# Nanobody mutations against a Pleurocapsa DUF4160 protein

The target, a DUF4160 domain-containing protein from an unclassified Pleurocapsa: MGRIEELNIKGLQAFFRSSDHHPSHFHVKKSGKWEIRVYILTSSKNGLDYSFKFPKNNSVNLTSKEEKAILDFVTSNREKLLLDWSTQVCVREKMSDEP

The starting nanobody: QVQLQESGGGLVQAGGSLRLSCAASGTLISMYQMGWYRQAPGKERELVAGIERFDEIEYADSVKSRFTISRDNAKNTVYLQMNSLKPEDTAVYYCAAYPYGRPYDTYWGQGTQVTVSS

The predicted pose of the binder on its target:
């Protein structure tokens, strides 16, 4: 797990998984509440592009403050995040069709 | 209004197979993360299998290699193929639709009982 130390938001942890799939993304976790995938290329000033991982418990939404903070982080660090994706993540290709 | 209807549950002997179906109406399943949860008596509801955005698939460790989640977008239906069933798989199985992007509340089906006898 490659932590992203530059995300300095209370109660949130950002990281890359060592093995993952396209499109390029990183994870943000709020312990005991939620985990999301943040899509680096499609997040823009118009909005954060993300999806929730399936929760084990009841889902809890991001606050508007959290969403904006994560968006600001992505837009300010996009090139570094893409470089880190390319160097830290073993990207799995689509599985071949089964005969 | 999103509605999920499960079917295919029942009683089966250990080692047998069942296929659960979840037909969705009021939306397209391609717009949602679709999954199966289960809840045994006295236990918390747990994720069994899910199809996440961009077709990422997750399975609970306890069902890997035995269960297969799939979807048919043309029929707006998600399936759970359950093979090599064990008594421990006995539970009510729920279909769930979980929004991605700006999330809304999860939509749940009413559940279908699966009972595996020894």
């Amino acid at each position: 797990m490659g932590r992203i130390e530059e995300l300095n938001i209370k109660g949130l942890q950002a990281f890359f998984r060592s093995s993952d799939h396209h499109p390029s993304h990183f994870h943000v976790k709020k312990s005991g509440k939620w985990e999301i995938r943040v899509y680096i290329l499609t997040s823009s000033k118009n909005g954060l592009d993300y999806s929730f991982k399936f929760p084990k418990n009841n889902s809890v939404n991001l606050t508007s403050k959290e969403e904006k903070a994560i968006l600001d982080f992505v837009t300010s660090n996009r090139e570094k995040l893409l470089l880190d994706w390319s160097t830290q993540v073993c990207v799995r290709e689509k599985m071949s069709d089964e005969p | 209004q999103v509605q999920l209807q499960e079917s295919g549950g029942g009683l089966v002997q250990a080692g047998g197979s069942l296929r659960l179906s979840c037909a969705a109406s009021g939306t397209l399943i391609s717009m949602y993360q679709m999954g199966w949860y289960r809840q045994a008596p006295g236990k918390e509801r747990e994720l069994v299998a899910g199809i996440e955005r961009f077709d990422e698939i997750e399975y609970a460790d306890s069902v890997k290699s035995r269960f297969t989640i799939s979807r048919d977008n043309a029929k707006n239906t998600v399936y759970l193929q359950m093979n090599s069933l064990k008594p421990e798989d006995t539970a009510v199985y729920y279909c769930a639709a979980y929004p991605y992007g700006r999330p809304y509340d999860t939509y749940w089906g009413q559940g279908t009982q699966v009972t595996v006898s020894s």

The site on the target combines strand residues (Arg37, Tyr39 and Asp49 to Phe52) with loops carrying His21, Pro23, Phe54, Pro55, Asn61 and Lys94. Numbering is sequential along each chain, with no antibody scheme.

All structures and effects here come from computer prediction, and none is measured. Each variant is built on the best design so far, called the template, and compared with it. Mutations are always in the binder.

## CDR2 and CDR3 along the target strand

What comes of changing isoleucine 51 to glutamine, arginine 53 to leucine and tyrosine 98 to threonine? Predicted affinity is lower. In the template, Arg53 forms a salt bridge with target Asp49 and rests against target Tyr39 and Ser51, while Tyr98 covers target Phe52, Phe54 and Pro55. Leucine has no charge and threonine has less reach, so either could cost binding. Ile51 only grazes the target. The variant cannot be placed reliably, which leaves these explanations as inferences.

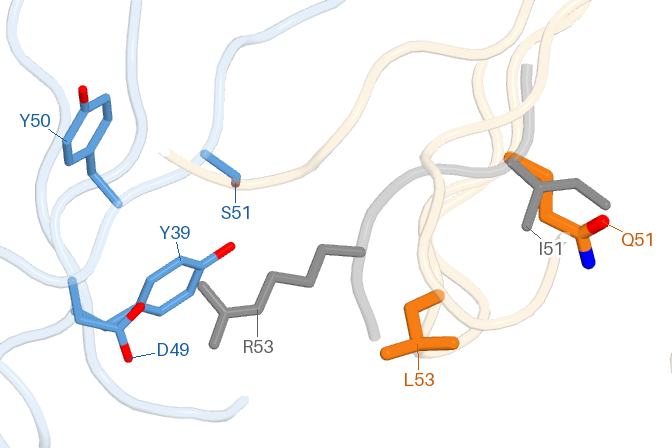
Arginine 53 to leucine and isoleucine 51 to glutamine, overlaid on the template pose near target Tyr39 and Asp49, with old side chains gray, new ones orange and target residues blue. Only one of the repeated predictions is pictured each time, with dashes for its possible hydrogen bonds; only those that persist from model to model count as bonds in the text.

How does the binder fare with glycine 35 to proline, arginine 102 to alanine and proline 103 to glycine? The predicted loss is large, and the pose is uncertain. Alanine cannot keep the salt bridge from Arg102 to target Glu67. The other two positions make little contact, but proline may distort the strand at 35, and glycine may loosen CDR3.

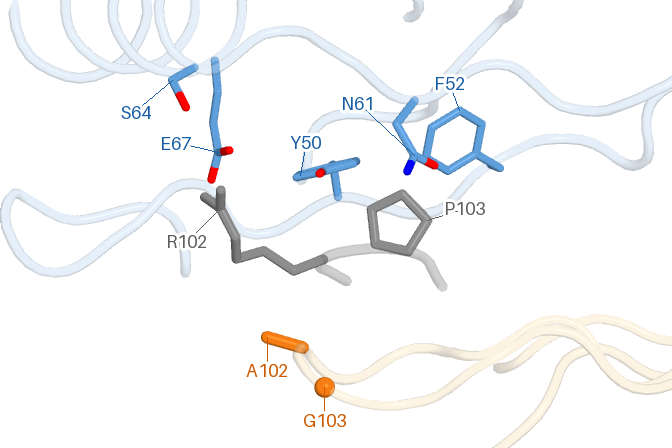
Arginine 102 to alanine and proline 103 to glycine, overlaid on the template pose near target Tyr50, Asn61 and Glu67.

What about arginine 53 to tyrosine, tyrosine 100 to leucine and threonine 106 to aspartate? This variant scores below the template, with no dependable pose. Tyrosine at 53 offers bulk but no charge for target Asp49. The ring of Tyr100, which lies against target Ser51, is also gone, while Thr106 only brushes target Ser59.

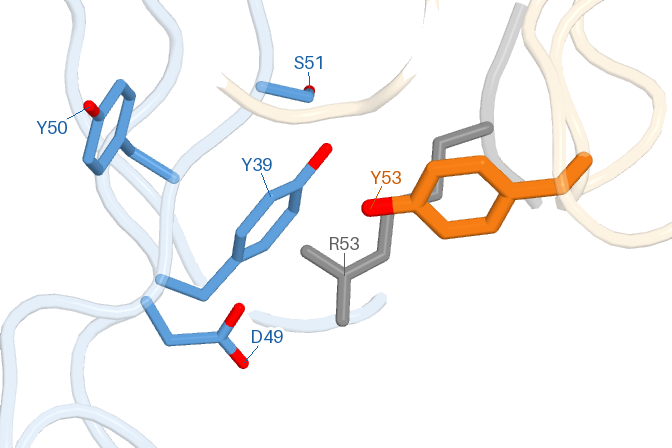
Arginine 53 to tyrosine, overlaid on the template pose beside target Tyr39, Asp49 and Ser51.

## Around target Phe54 and His21

What happens with glycine 50 to arginine and glutamate 58 to serine? The binder is expected to be much weaker, and its placement is unclear. Gly50 sits at the edge of target Phe54, where a long side chain may not fit. Serine at 58 also removes a negative charge in light contact with target Lys53.

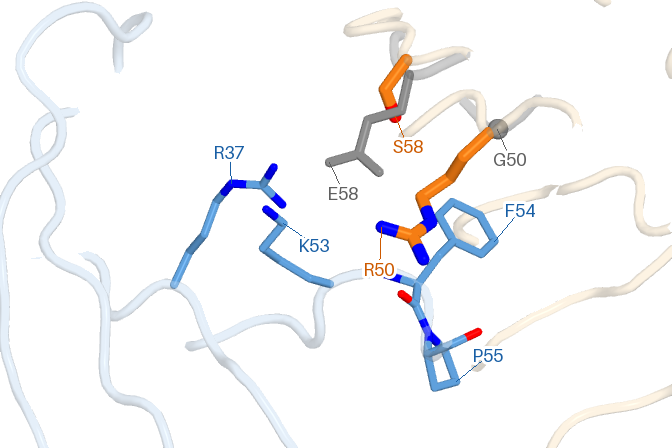
Glycine 50 to arginine and glutamate 58 to serine, overlaid on the template pose near target Arg37, Lys53 and Phe54.

How does glycine 35 to proline do alongside glutamate 56 to leucine? The modelled interaction gets weaker. Glu56 lies against target His21 and pairs with target Arg92, a pairing leucine cannot make. Gly35 borders target Phe54, and proline could disturb the backbone there. Without a trustworthy pose, the cause stays open.

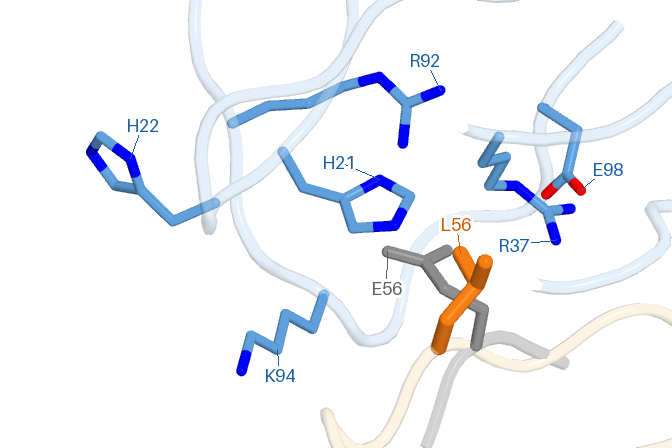
Glutamate 56 to leucine, with target His21, Arg37 and Arg92.

## The aromatic patch and target Asp49

What follows from phenylalanine 54 to tyrosine, tyrosine 98 to methionine and glycine 101 to arginine? Predicted affinity is much higher, and this variant becomes the template. Binder Tyr54 keeps the ring contact with target Pro23 and Tyr39, and its backbone hydrogen-bonds to target Lys94. Flexible, nonpolar Met98 covers the same target Phe52, Phe54 and Pro55 as before.

Gly101 offered only a backbone hydrogen bond to target Tyr50. Arg101 lies against that tyrosine and forms a salt bridge with target Asp49, a plausible source of the gain, although the three mutations are not separated. Elsewhere, binder Glu52 gains contact with target Lys53, and binder Glu56 touches target Arg37 and hydrogen-bonds to target His21.

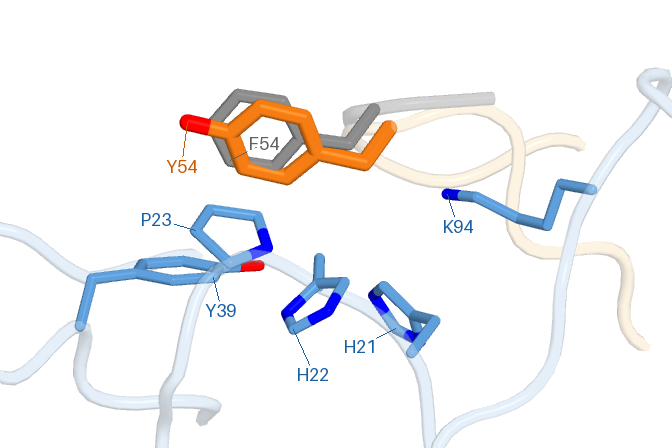
Phenylalanine 54 to tyrosine, with target Pro23, Tyr39 and Lys94.

Where do arginine 53 to aspartate and glutamate 56 to glutamine lead? The variant scores far below the template. The binder shifts, and Asp53 pairs with target Lys94 in place of the old bridge to target Asp49. Gln56 leaves target His21 and Arg92 and only grazes target Arg17. Binder Tyr54 loses target Pro23, and binder Glu52 loses its hydrogen bond to the target backbone. Reversing the charge beside an aspartate may drive this movement.

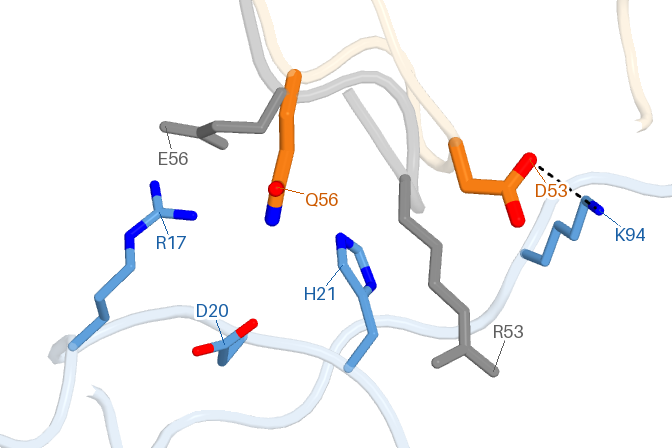
Arginine 53 to aspartate and glutamate 56 to glutamine, with the template overlaid on the new pose near target Arg17, His21 and Lys94.

What is the effect of arginine 101 to glycine with tyrosine 104 to serine? There is a large predicted loss. Gly101 makes a backbone hydrogen bond to target Tyr50, but the side-chain packing and the bridge to target Asp49 disappear. Ser104 keeps its backbone bond to target Asn61 and adds another, which points suspicion toward 101. Binder Glu58 also loses its salt bridges to target Arg37 and Lys53.

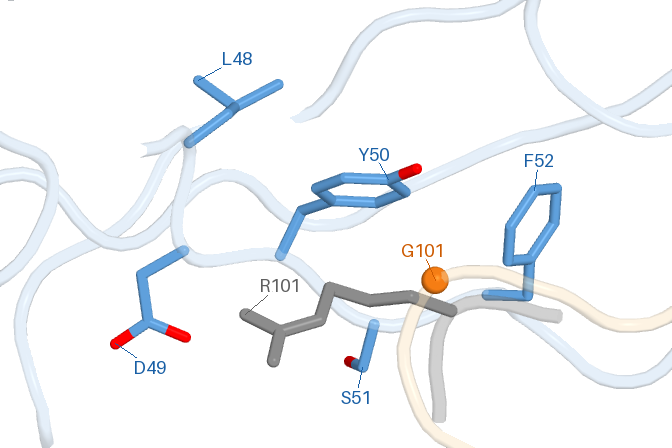
Arginine 101 to glycine, with target Asp49, Tyr50 and Phe52.

And methionine 34 to valine, arginine 53 to aspartate and proline 99 to arginine? This is expected to be a weaker binder. The pose moves, and Asp53 hydrogen-bonds to target Tyr39 and Ser51 but has no bridge to target Asp49. Position 34 stays marginal, and 99 has no lasting contact. New contacts from binder Arg102 to target Glu67 and binder Tyr104 to target Tyr50 apparently do not compensate.

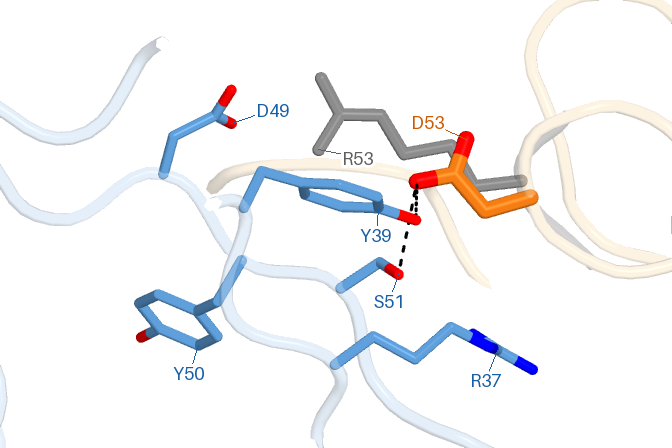
Arginine 53 to aspartate, with target Tyr39, Asp49 and Ser51.

## The center and rim of the interface

How do glutamate 52 to lysine and tyrosine 104 to phenylalanine compare with the template? Predicted affinity is far lower, and no clear pose emerges. Glu52 bridges to target Arg37, rests on target Lys53 and Phe54, and hydrogen-bonds to the latter's backbone. Lysine would put a positive charge beside two others. Tyr104 bonds to target Asn61 through its backbone, so losing its hydroxyl seems the lesser change.

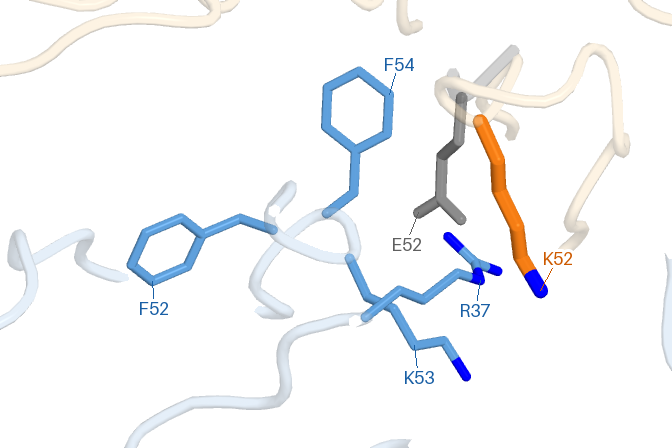
Glutamate 52 to lysine, overlaid on the template pose near target Arg37, Lys53 and Phe54.

What do glutamine 33 to valine and glycine 50 to serine do? The modelled interaction gets much weaker, leaving the pose in doubt. Gln33 hydrogen-bonds to the backbone of target Phe52 and leans on target Phe54. Valine has no polar group for that bond, and even serine may crowd position 50.

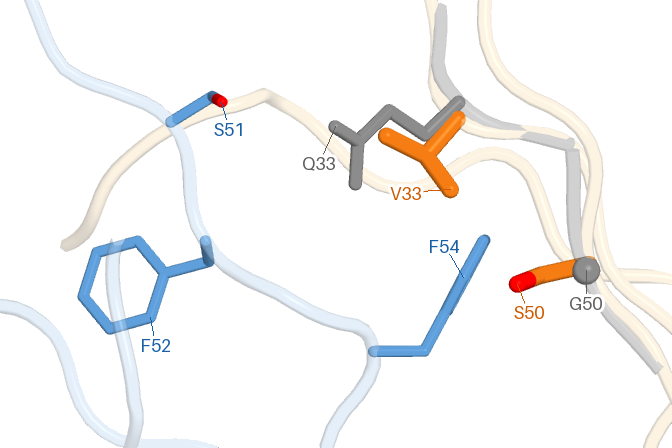
Glutamine 33 to valine and glycine 50 to serine, overlaid on the template pose near target Phe52 and Phe54.

What if the mutations are glycine 50 to glutamine, arginine 53 to phenylalanine and glutamate 56 to tryptophan? The variant scores well below the template and has no reliable placement. The two rings cannot reproduce the salt bridges to target Asp49 and Arg92, and glutamine adds bulk beside target Phe54. Any of the three could contribute.

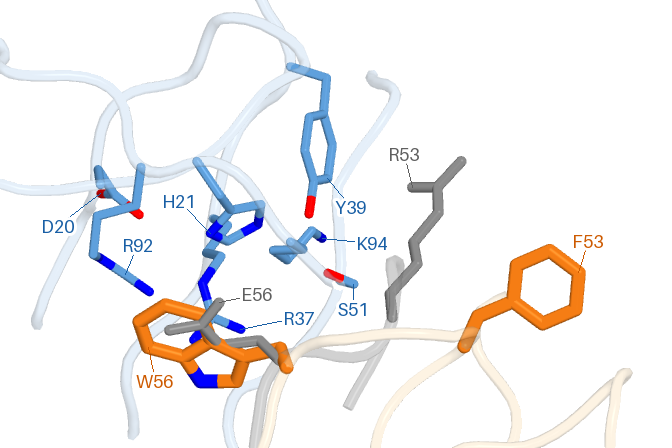
Arginine 53 to phenylalanine and glutamate 56 to tryptophan, overlaid on the template pose near target His21, Tyr39 and Arg92.

What results from isoleucine 51 to valine, glutamate 52 to isoleucine and tyrosine 104 to phenylalanine? A large loss is predicted. Ile52 still touches target Arg37 and Phe54 but makes neither the salt bridge nor the hydrogen bond, suggesting that packing alone is insufficient here. Phe104 loses the backbone bond to target Asn61, and Val51 remains marginal. Binder Glu56 now pairs with target Arg37 but loses its hydrogen bond to target His21.

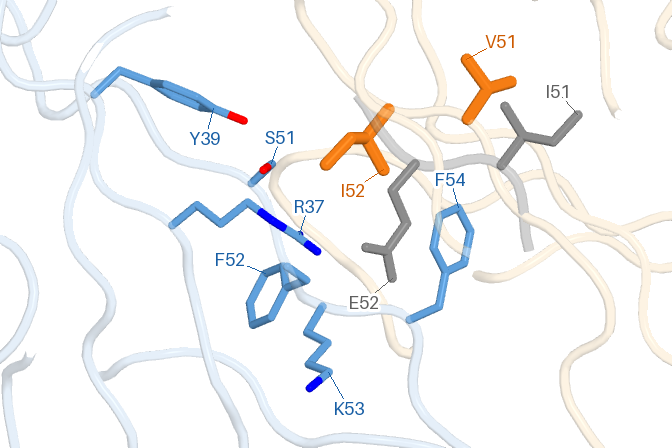
Glutamate 52 to isoleucine and isoleucine 51 to valine, with target Arg37, Lys53 and Phe54.

How about glycine 50 to histidine, proline 103 to asparagine and tyrosine 104 to arginine? The binder is expected to be far weaker, with its pose unresolved. In this template, Pro103 nestles against target Phe52, Ser59 and Asn61. Asparagine gives up that rigid, nonpolar ring and may unsettle the neighboring backbone bond from 104 to target Asn61. Histidine at 50 could also crowd target Phe54.

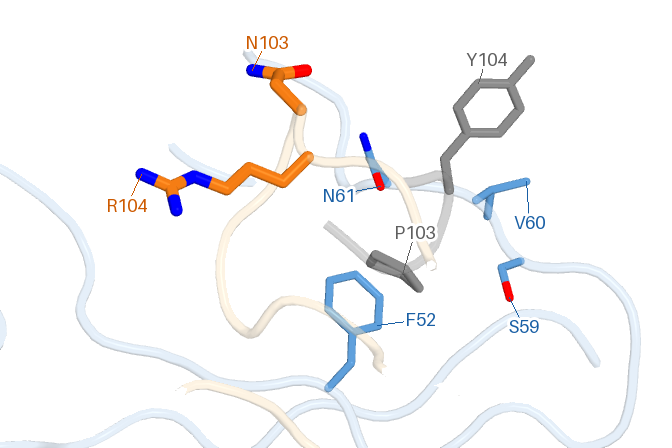
Proline 103 to asparagine and tyrosine 104 to arginine, overlaid on the template pose near target Phe52, Ser59 and Asn61.

## The CDR2 flank and target Tyr50

What changes with methionine 34 to valine and glutamate 56 to glutamine? Predicted affinity is about the same. Gln56 keeps the packing and hydrogen bond with target His21. It gives up target Arg37 and the bridge to target Arg92, but no longer holds a negative charge near target Asp20, so the effects may cancel. Position 34 still only skims target Phe54.

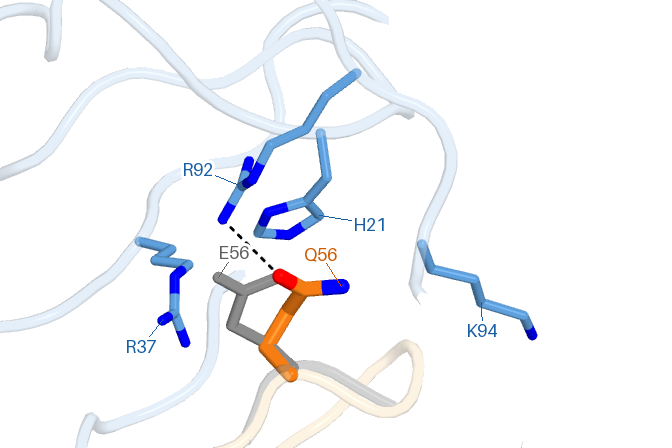
Glutamate 56 to glutamine, with target His21, Arg37 and Arg92.

And when glutamate 56 to glutamine comes with tyrosine 59 to lysine? There is a predicted gain, and this variant becomes the template. Gln56 again holds target His21 while shedding both the Arg92 bridge and the repulsion from target Asp20. Neither tyrosine nor lysine at 59 makes steady contact. The comparison with the previous variant points to Lys59 or to keeping Met34, but the contacts do not explain the difference.

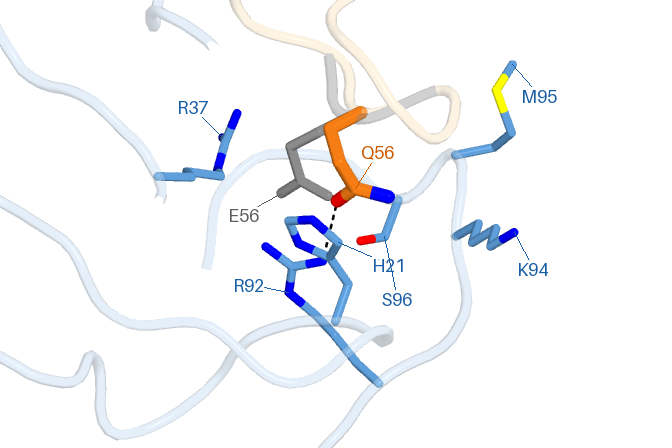
Glutamate 56 to glutamine, with target His21, Arg92 and Lys94.

What do glycine 50 to glutamate, aspartate 55 to threonine and arginine 101 to glycine produce? The modelled interaction gets far weaker, and no pose can be trusted. Removing Arg101 takes away its bridge to target Asp49, along with its packing and hydrogen bond at target Tyr50. Glutamate puts bulk and charge beside target Phe54, while Asp55 has no steady contact to lose.

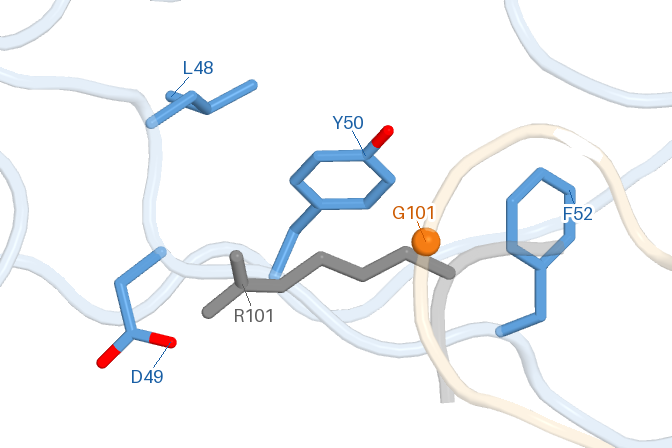
Arginine 101 to glycine, overlaid on the template pose near target Asp49 and Tyr50.

## What the target asks of a binder

The best design overall carries phenylalanine 54 to tyrosine, glutamate 56 to glutamine, tyrosine 59 to lysine, tyrosine 98 to methionine and glycine 101 to arginine. Its predicted affinity is far higher than the starting nanobody's, and its interface is modelled with confidence.

Its sequence: QVQLQESGGGLVQAGGSLRLSCAASGTLISMYQMGWYRQAPGKERELVAGIERYDQIEKADSVKSRFTISRDNAKNTVYLQMNSLKPEDTAVYYCAAMPYRRPYDTYWGQGTQVTVSS

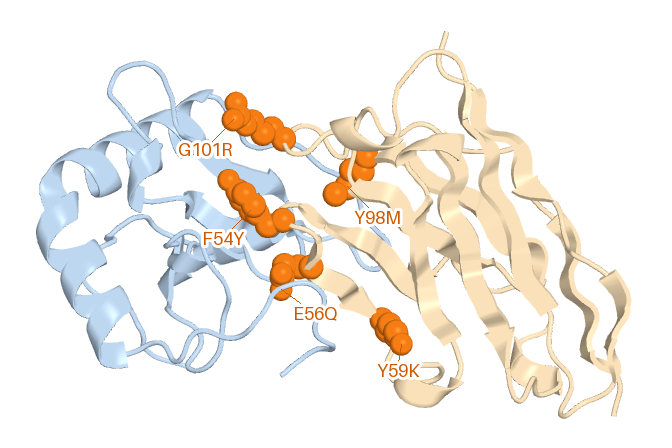
The final complex, with the target pale blue, the binder pale orange and side chains that differ from the start as orange spheres.

The predictions favor enclosing target Phe54 with binder Gln33, Tyr37, Leu47, Glu52 and Met98, with the methionine also covering target Phe52 and Pro55. They favor matched charges: arginines at binder 53 and 101 for target Asp49, and glutamates at 52 and 58 for target Arg37 and Lys53.

Around this core, the favored binder has an aromatic ring at 54 against target Pro23 and Tyr39, a hydrogen-bonding residue such as glutamine at 56 for target His21, and proline at 103 against target Phe52. Binder Gln33 and Tyr100 hydrogen-bond to the target strand's backbone, and the backbone of binder Tyr104 bonds to target Asn61.

The predictions argue against removing or reversing the charges at binder 52, 53 and 101, placing proline at 35, or adding any of the tested side chains at Gly50. Each of these always came with other mutations, so the warnings rest on recurring patterns rather than isolated effects.